Target, the molybdenum-pterin-binding protein MopA: MVGSGGSSRGRRLPVRSAQEAPLSAAPDTPRLHLRIELAPGRRLGPGKIALMEAIAAHGSISAAGRAMDMSYRRAWQLVEEINALFGKPLVDSKVGGRRGGGASLTPAGLVVVARYRAIERAAGDLTRQHLDALAAELPTGGPGDDGDASL

Starting binder: MSEAKRERIEELELILEAFENWLALTVRNYRQGKVSEAEGRESYANTARKRDEWRAILREVKAS

Modelled complex:
Amino acid sequence: MVGSGGSSRGRRLPVRSAQEAPLSAAPDTPRLHLRIELAPGRRLGPGKIALMEAIAAHGSISAAGRAMDMSYRRAWQLVEEINALFGKPLVDSKVGGRRGGGASLTPAGLVVVARYRAIERAAGDLTRQHLDALAAELPTGGPGDDGDASL
Amino acid sequence: MSEAKRERIEELELILEAFENWLALTVRNYRQGKVSEAEGRESYANTARKRDEWRAILREVKAS
Repeated sequence: MVGSGGSSRGRRLPVRSAQEAPLSAAPDTPRLHLRIELAPGRRLGPGKIALMEAIAAHGSISAAGRAMDMSYRRAWQLVEEINALFGKPLVDSKVGGRRGGGASLTPAGLVVVARYRAIERAAGDLTRQHLDALAAELPTGGPGDDGDASL
Repeated sequence: MSEAKRERIEELELILEAFENWLALTVRNYRQGKVSEAEGRESYANTARKRDEWRAILREVKAS
């Protein structure tokens, strides 16, 4: 139980965290970005995963490319690489099956993204103390900062 | 319940968690002005529809 009133009150009280206090600020950094080599020349990294997620969220390769500030040609090139990784399509871009030429992840594509993010979370959780120790070595505020605590 | 069924349920739950993150992403992109209101609403609706389809699959697997 959290909160100071009502039902769950739940969400109300963490207001400065209304969105950010612990979740967006602390958990977002330090953060791992993983590149996984599943076999020689078969790599799965944050760029391909982010494109797959953008396709899932936006429903088209062109919209996903725009969301990633990526050219349409480059986005299609990555989709071809993604679909070659496991010997089966992870992104479905066929027009006839999608009314109007949208795109989505195949069931295999959903699994790949979900497992990649699970791996990323698990690795981050297991190494949290090391990540925090590295972050503690960073300078505060940069050159000329006299240790002002108002960060 | 078999080990295969347990693993399938875990996999489906990971997929559904991903859909919830993508729904949140569509809302953030709209709030940050990265997409229009019409684009944001369409992306959210499409993503929610697919999430609901996968949610139904999970229910069927749990009941079987």

The site was largely helical, spanning target residues E53 to H58 and P107 to R121, with R98 and R99 on a loop. It mixed small and aliphatic side chains with several arginines. The binder had two helices and made most of its contacts through helix 1. All structures and outcomes here are model predictions, not experimental results.

## Mutant 1: W22->H

W22->H was predicted to diminish binding sharply. In helix 1, the tryptophan had rested against target E53, A56, L105, L110 and V113, while the histidine mutant could not be docked reliably. A polar ring probably suited this mostly hydrophobic patch poorly.

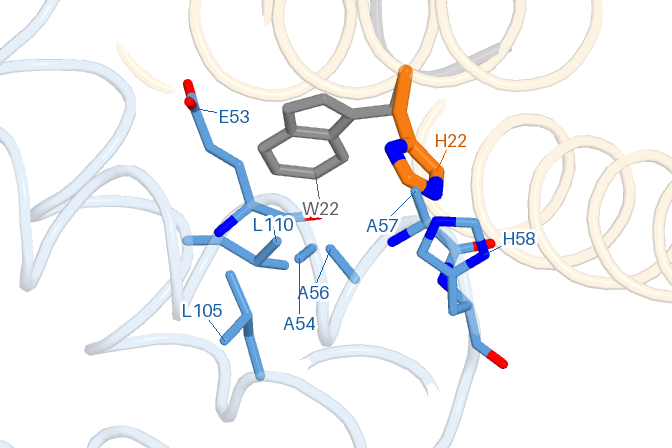
W22->H overlaid on the earlier pose near target E53, A56, L105 and L110, with the old side chain gray, the new one orange and target residues blue. The close-ups each come from a single predicted structure, whose polar contacts are dashed; the text goes by what most predictions agree on, which may be fewer bonds.

## Mutant 2: I15->S, E17->H, N29->Q

Together, I15->S, E17->H and N29->Q gave a large predicted loss. These helix 1 positions had supplied packing on target L110, a salt bridge to R121 and a glancing contact with H58, respectively. No dependable pose emerged, and the mutations' effects could not be separated.

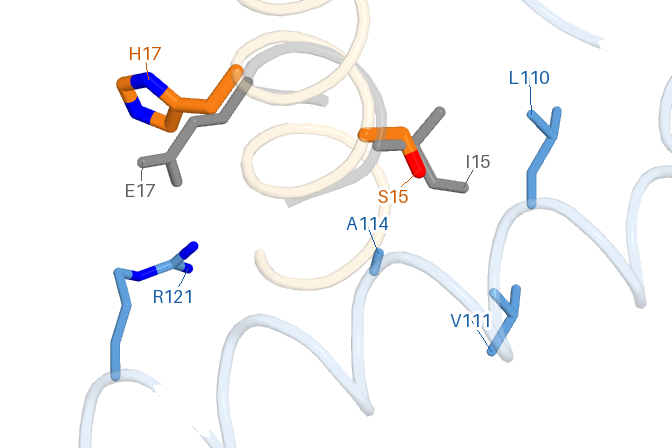
I15->S and E17->H overlaid on the earlier pose near target L110 and R121.

## Mutant 3: L14->I

With L14->I, predicted binding was weaker. The leucine had grazed target A114 and A118, whereas isoleucine packed on A114. That closer contact does not explain the loss, though a beta-branched residue may have sat less comfortably in helix 1.

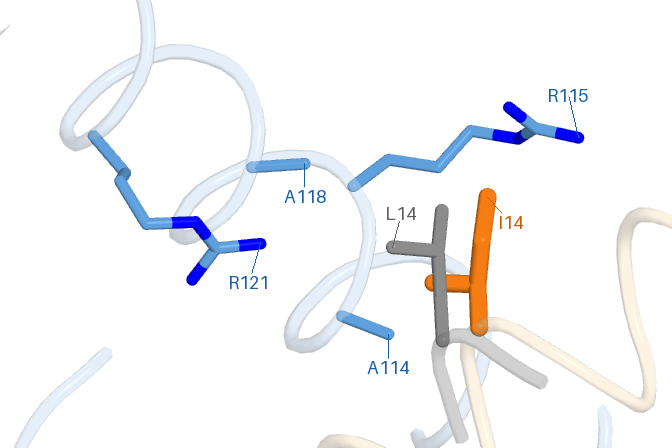
L14->I beside target A114 and A118.

## Mutant 4: S43->D

S43->D was predicted to boost binding. In helix 2, serine had only brushed target A57 and H58. Aspartate packed against H58, hydrogen-bonded to it and formed a salt bridge with R99, so its carboxylate appeared to complement both. Binder L25 also gained packing on target A57, and binder K34 a hydrogen bond to the target A67 backbone. This mutant became the current lead.

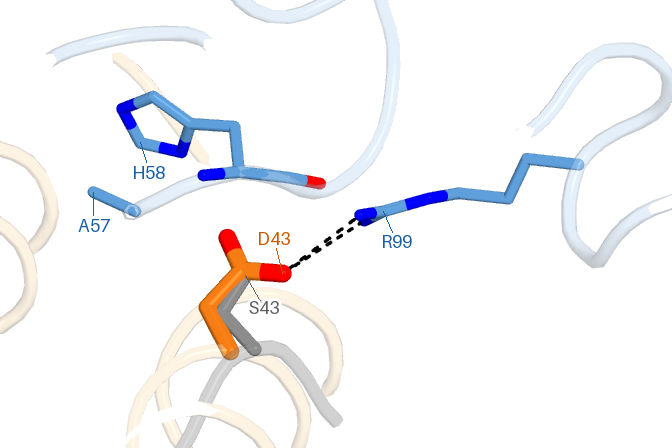
S43->D beside target A57, H58 and R99.

## Mutant 5: L14->Y

L14->Y was far inferior to the current lead by the score. Leucine had packed on target A118 in that design, but tyrosine left the binder's placement uncertain. The ring may have been too bulky for a spot that seemed to favor leucine's shape.

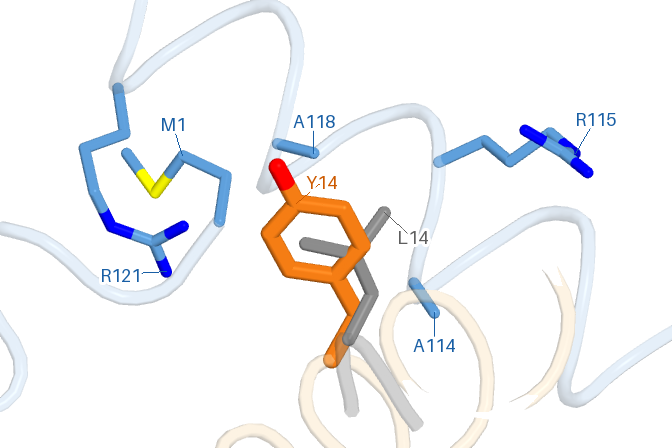
L14->Y near target A114, R115 and A118.

## Mutant 6: F19->K

F19->K was predicted to be very harmful. The helix 1 phenylalanine had lain against target L110, and the mutant had no trustworthy pose. A flexible, charged chain was probably a poor substitute for a broad nonpolar ring.

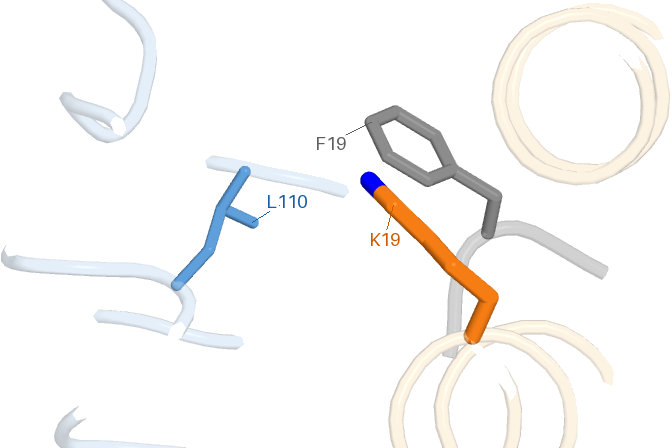
F19->K beside target L110.

## Mutant 7: E17->K

For E17->K, predicted binding was much weaker. Glutamate had formed a salt bridge with target R121, which lysine hardly reached. The reversal presumably traded an attraction for repulsion between positive charges.

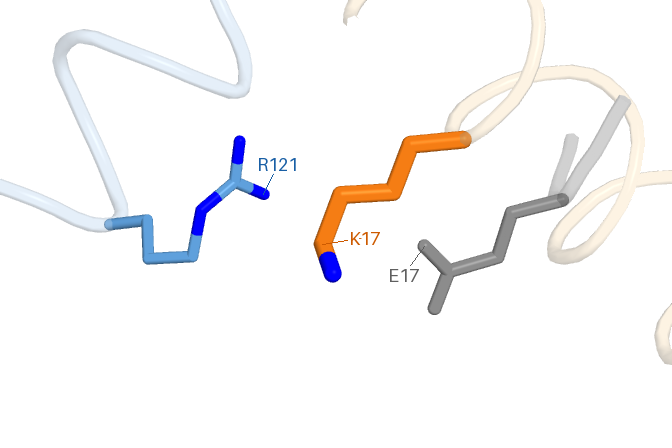
E17->K beside target R121.

## Mutant 8: L25->Y

L25->Y brought a large predicted loss. Leucine, in helix 1, had packed on target E53 and A57; tyrosine kept A57 and hydrogen-bonded to H58. However, the pose shifted, taking binder T26 off A57 and costing binder N29 its hydrogen bond and packing with H58. The larger ring seemed to displace more than it added.

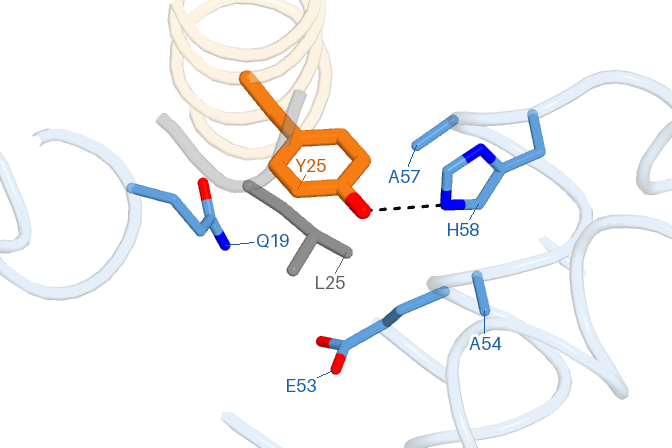
L25->Y among target E53, A57 and H58.

## Mutant 9: W22->R

W22->R was predicted to diminish binding greatly. Where tryptophan had covered the patch around target A56, L105, L110 and V113, arginine yielded no convincing complex. As with histidine, the likely problem was a polar group against nonpolar surface.

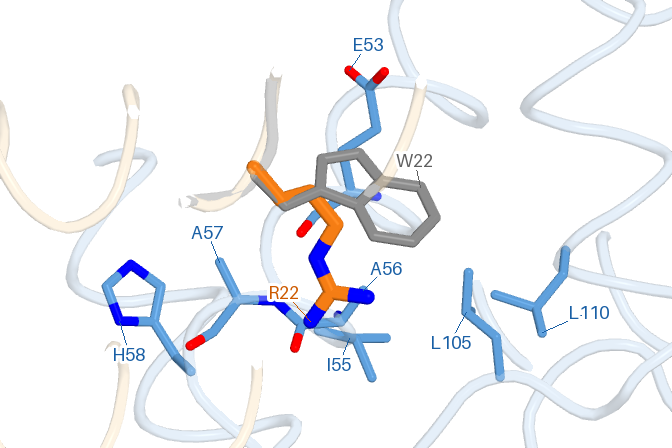
W22->R overlaid on the earlier pose near target A56, L105 and L110.

## Mutant 10: E17->W

The E17->W mutant was far inferior by the score. Tryptophan exchanged the salt bridge to target R121 for packing on R117 and A118, and the binder moved. Binder L14 gained contact with target R115, but E11 lost its salt bridge to that arginine, L25 left target A57, and K34 lost its bond to target A67. Extra nonpolar surface apparently could not replace the charge pair.

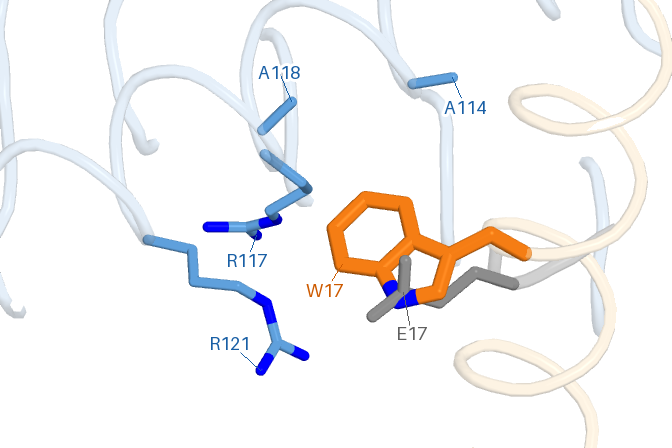
E17->W beside target R117, A118 and R121.

## Mutant 11: Q32->A

Q32->A was predicted to be helpful. Neither residue at this late helix 1 position touched the target consistently, so direct contacts do not explain the gain. The pose shifted, and alanine's preference for helices may have played a part. This mutant became the current lead, carrying D43 and A32.

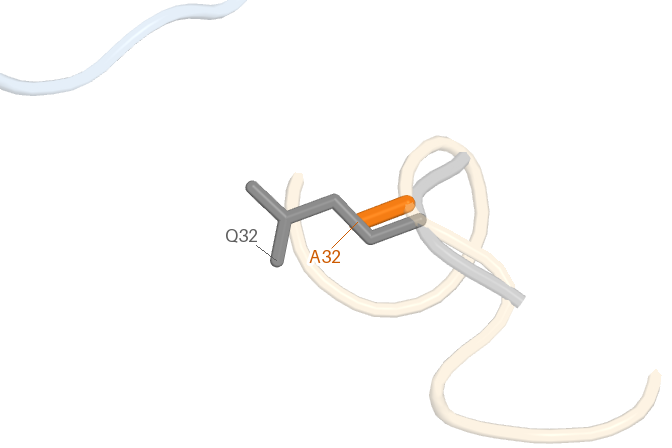
Q32->A, with no target residue near enough to draw.

## Mutant 12: R31->P

With R31->P, predicted binding fell steeply. Neither side chain had a steady target contact, but proline lacks a backbone NH and may have distorted helix 1. In the altered pose, binder D43 gained packing on target A57 while L25 and T26 lost it, and binder N29 lost its hydrogen bond to target H58.

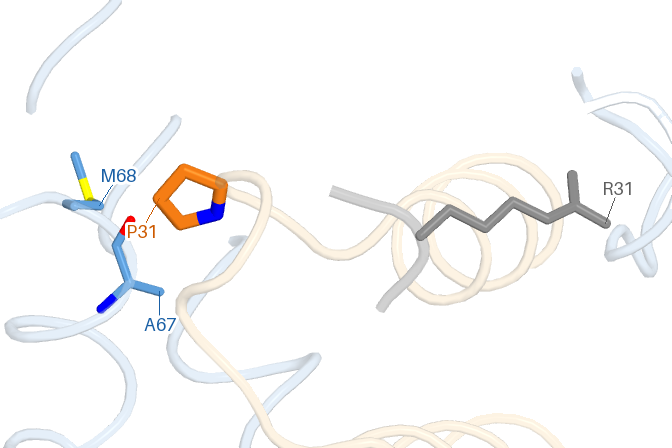
R31->P near target A67 and M68, with the old binder overlaid on the new pose.

## Mutant 13: E42->Q

E42->Q was predicted to be harmless, but no improvement, and the current lead stayed. The helix 2 glutamate had paired with target R99; glutamine made no lasting contact, and the pose shifted. This salt bridge seemed dispensable, perhaps because binder D43 could engage the same arginine.

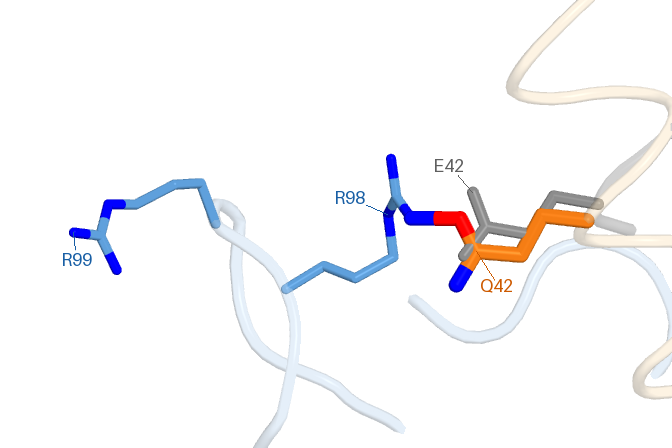
E42->Q near target R98 and R99.

## Mutant 14: E11->R, F19->W, L25->I

Combining E11->R, F19->W and L25->I was predicted to be very harmful. R11 still packed on target V111 but lacked glutamate's salt bridge to R115. Binder W19 retained contact with target L110, while I25 lost leucine's hold on target E53 and A57. The binder adopted a different pose. Charge reversal and lost packing were both plausible causes, but neither was isolated.

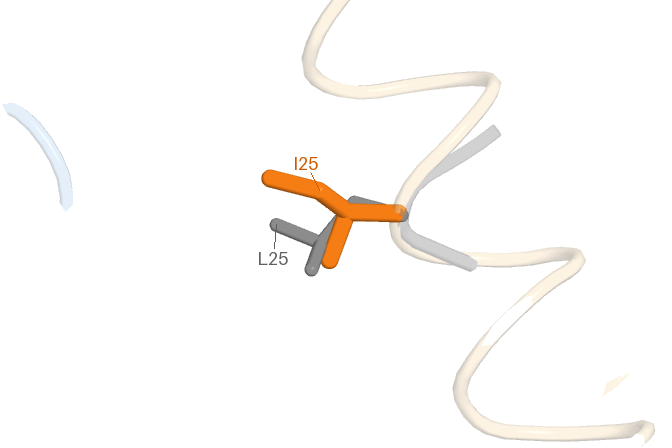
L25->I, with the old binder overlaid on the new pose and no target residue near enough to draw.

## Mutant 15: F19->V

F19->V produced a large predicted loss. Phenylalanine had packed on target L110, and with valine the model could not settle on a pose. Hydrophobicity alone seemed insufficient here, possibly because valine was too short to cover the leucine.

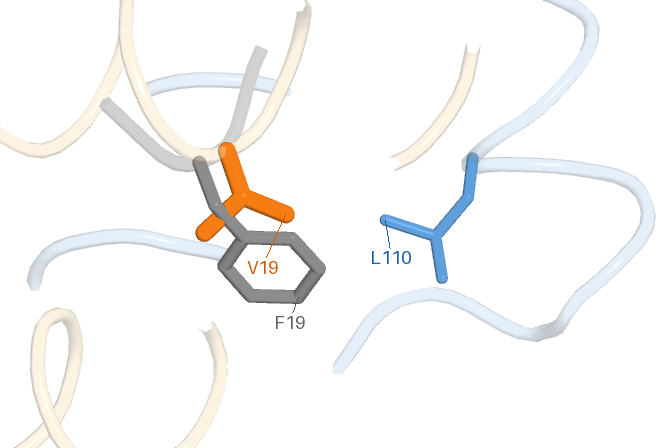
F19->V beside target L110.

## Mutant 16: L14->F, I15->N, W54->F

For L14->F, I15->N and W54->F together, predicted binding was far weaker. The original residues had packed on target A118, on L110, and, from helix 2, on P107 and L110, respectively. No reliable pose remained. Weakening two contacts with L110 while adding bulk at binder position 14 could account for this, though no single mutation could be blamed.

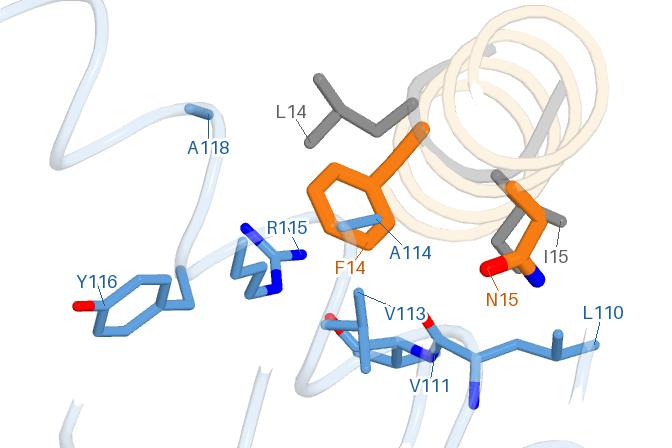
L14->F and I15->N overlaid on the earlier pose near target L110, A114 and A118.

## Mutant 17: A18->L, W22->I, K62->E

The set A18->L, W22->I and K62->E gave a predicted gain. Binder A18 had scarcely touched target A114, whereas leucine packed on L110, V113 and A114. I22 lay on target A56 and A57, giving up tryptophan's contacts with E53, L105, L110 and V113. L18 thus took over part of the ring's territory, which may have let a smaller hydrophobic residue serve at 22.

Binder position 62, in helix 2, had no steady contact before or after. As the pose shifted, binder E39 gained packing and a salt bridge with target R99, and D43 packed on target A57. The gain could not be assigned to any one mutation, and all three entered the current lead.

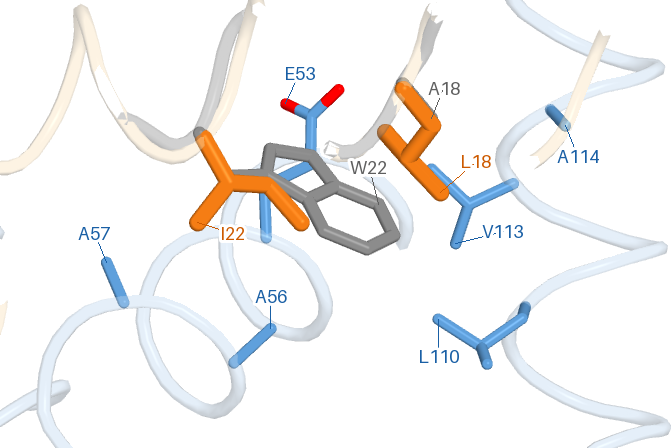
A18->L and W22->I near target A56, A57, L110, V113 and A114, with the old binder overlaid on the new pose.

## Final design

Mutant 17 was the best overall, carrying A18->L, W22->I, Q32->A, S43->D and K62->E. It was far superior to the start by the score, with a confidently predicted interface.

Final binder: MSEAKRERIEELELILELFENILALTVRNYRAGKVSEAEGREDYANTARKRDEWRAILREVEAS

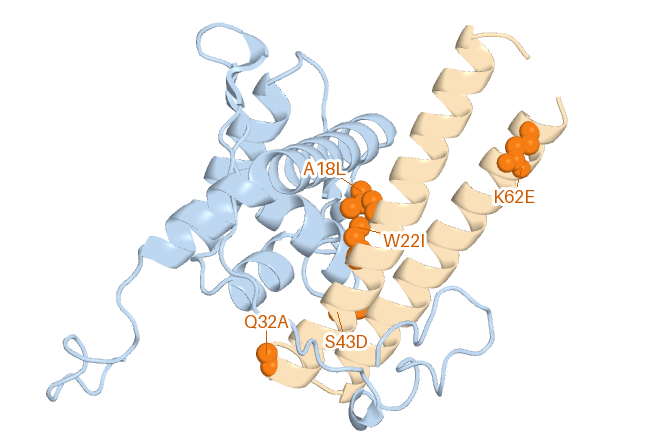
The final complex, with the target pale blue, the binder pale orange and side chains differing from the start shown as orange spheres.

## What the target wants

The predictions favored a hydrophobic center. Binder I15, L18, F19 and W54 surrounded target L110, while I22, L25 and T26 covered target A57. Position 22 needed a nonpolar side chain, either tryptophan or, alongside L18, isoleucine. Phenylalanine was preferred at 19, and leucine at 14 and 25.

Around that center, the predictions favored acidic residues facing target arginines: binder E17 with R121 and D43 with R99, which also bonded to target H58. Binder E11 and E39 paired with target R115 and R99, though neither was tested alone, and the charge at binder 42 appeared optional.

The predictions argued against polar or charged residues at 22, lysine or valine at 19, tyrosine at 14 or 25, loss of the acid at 17, and proline within helix 1.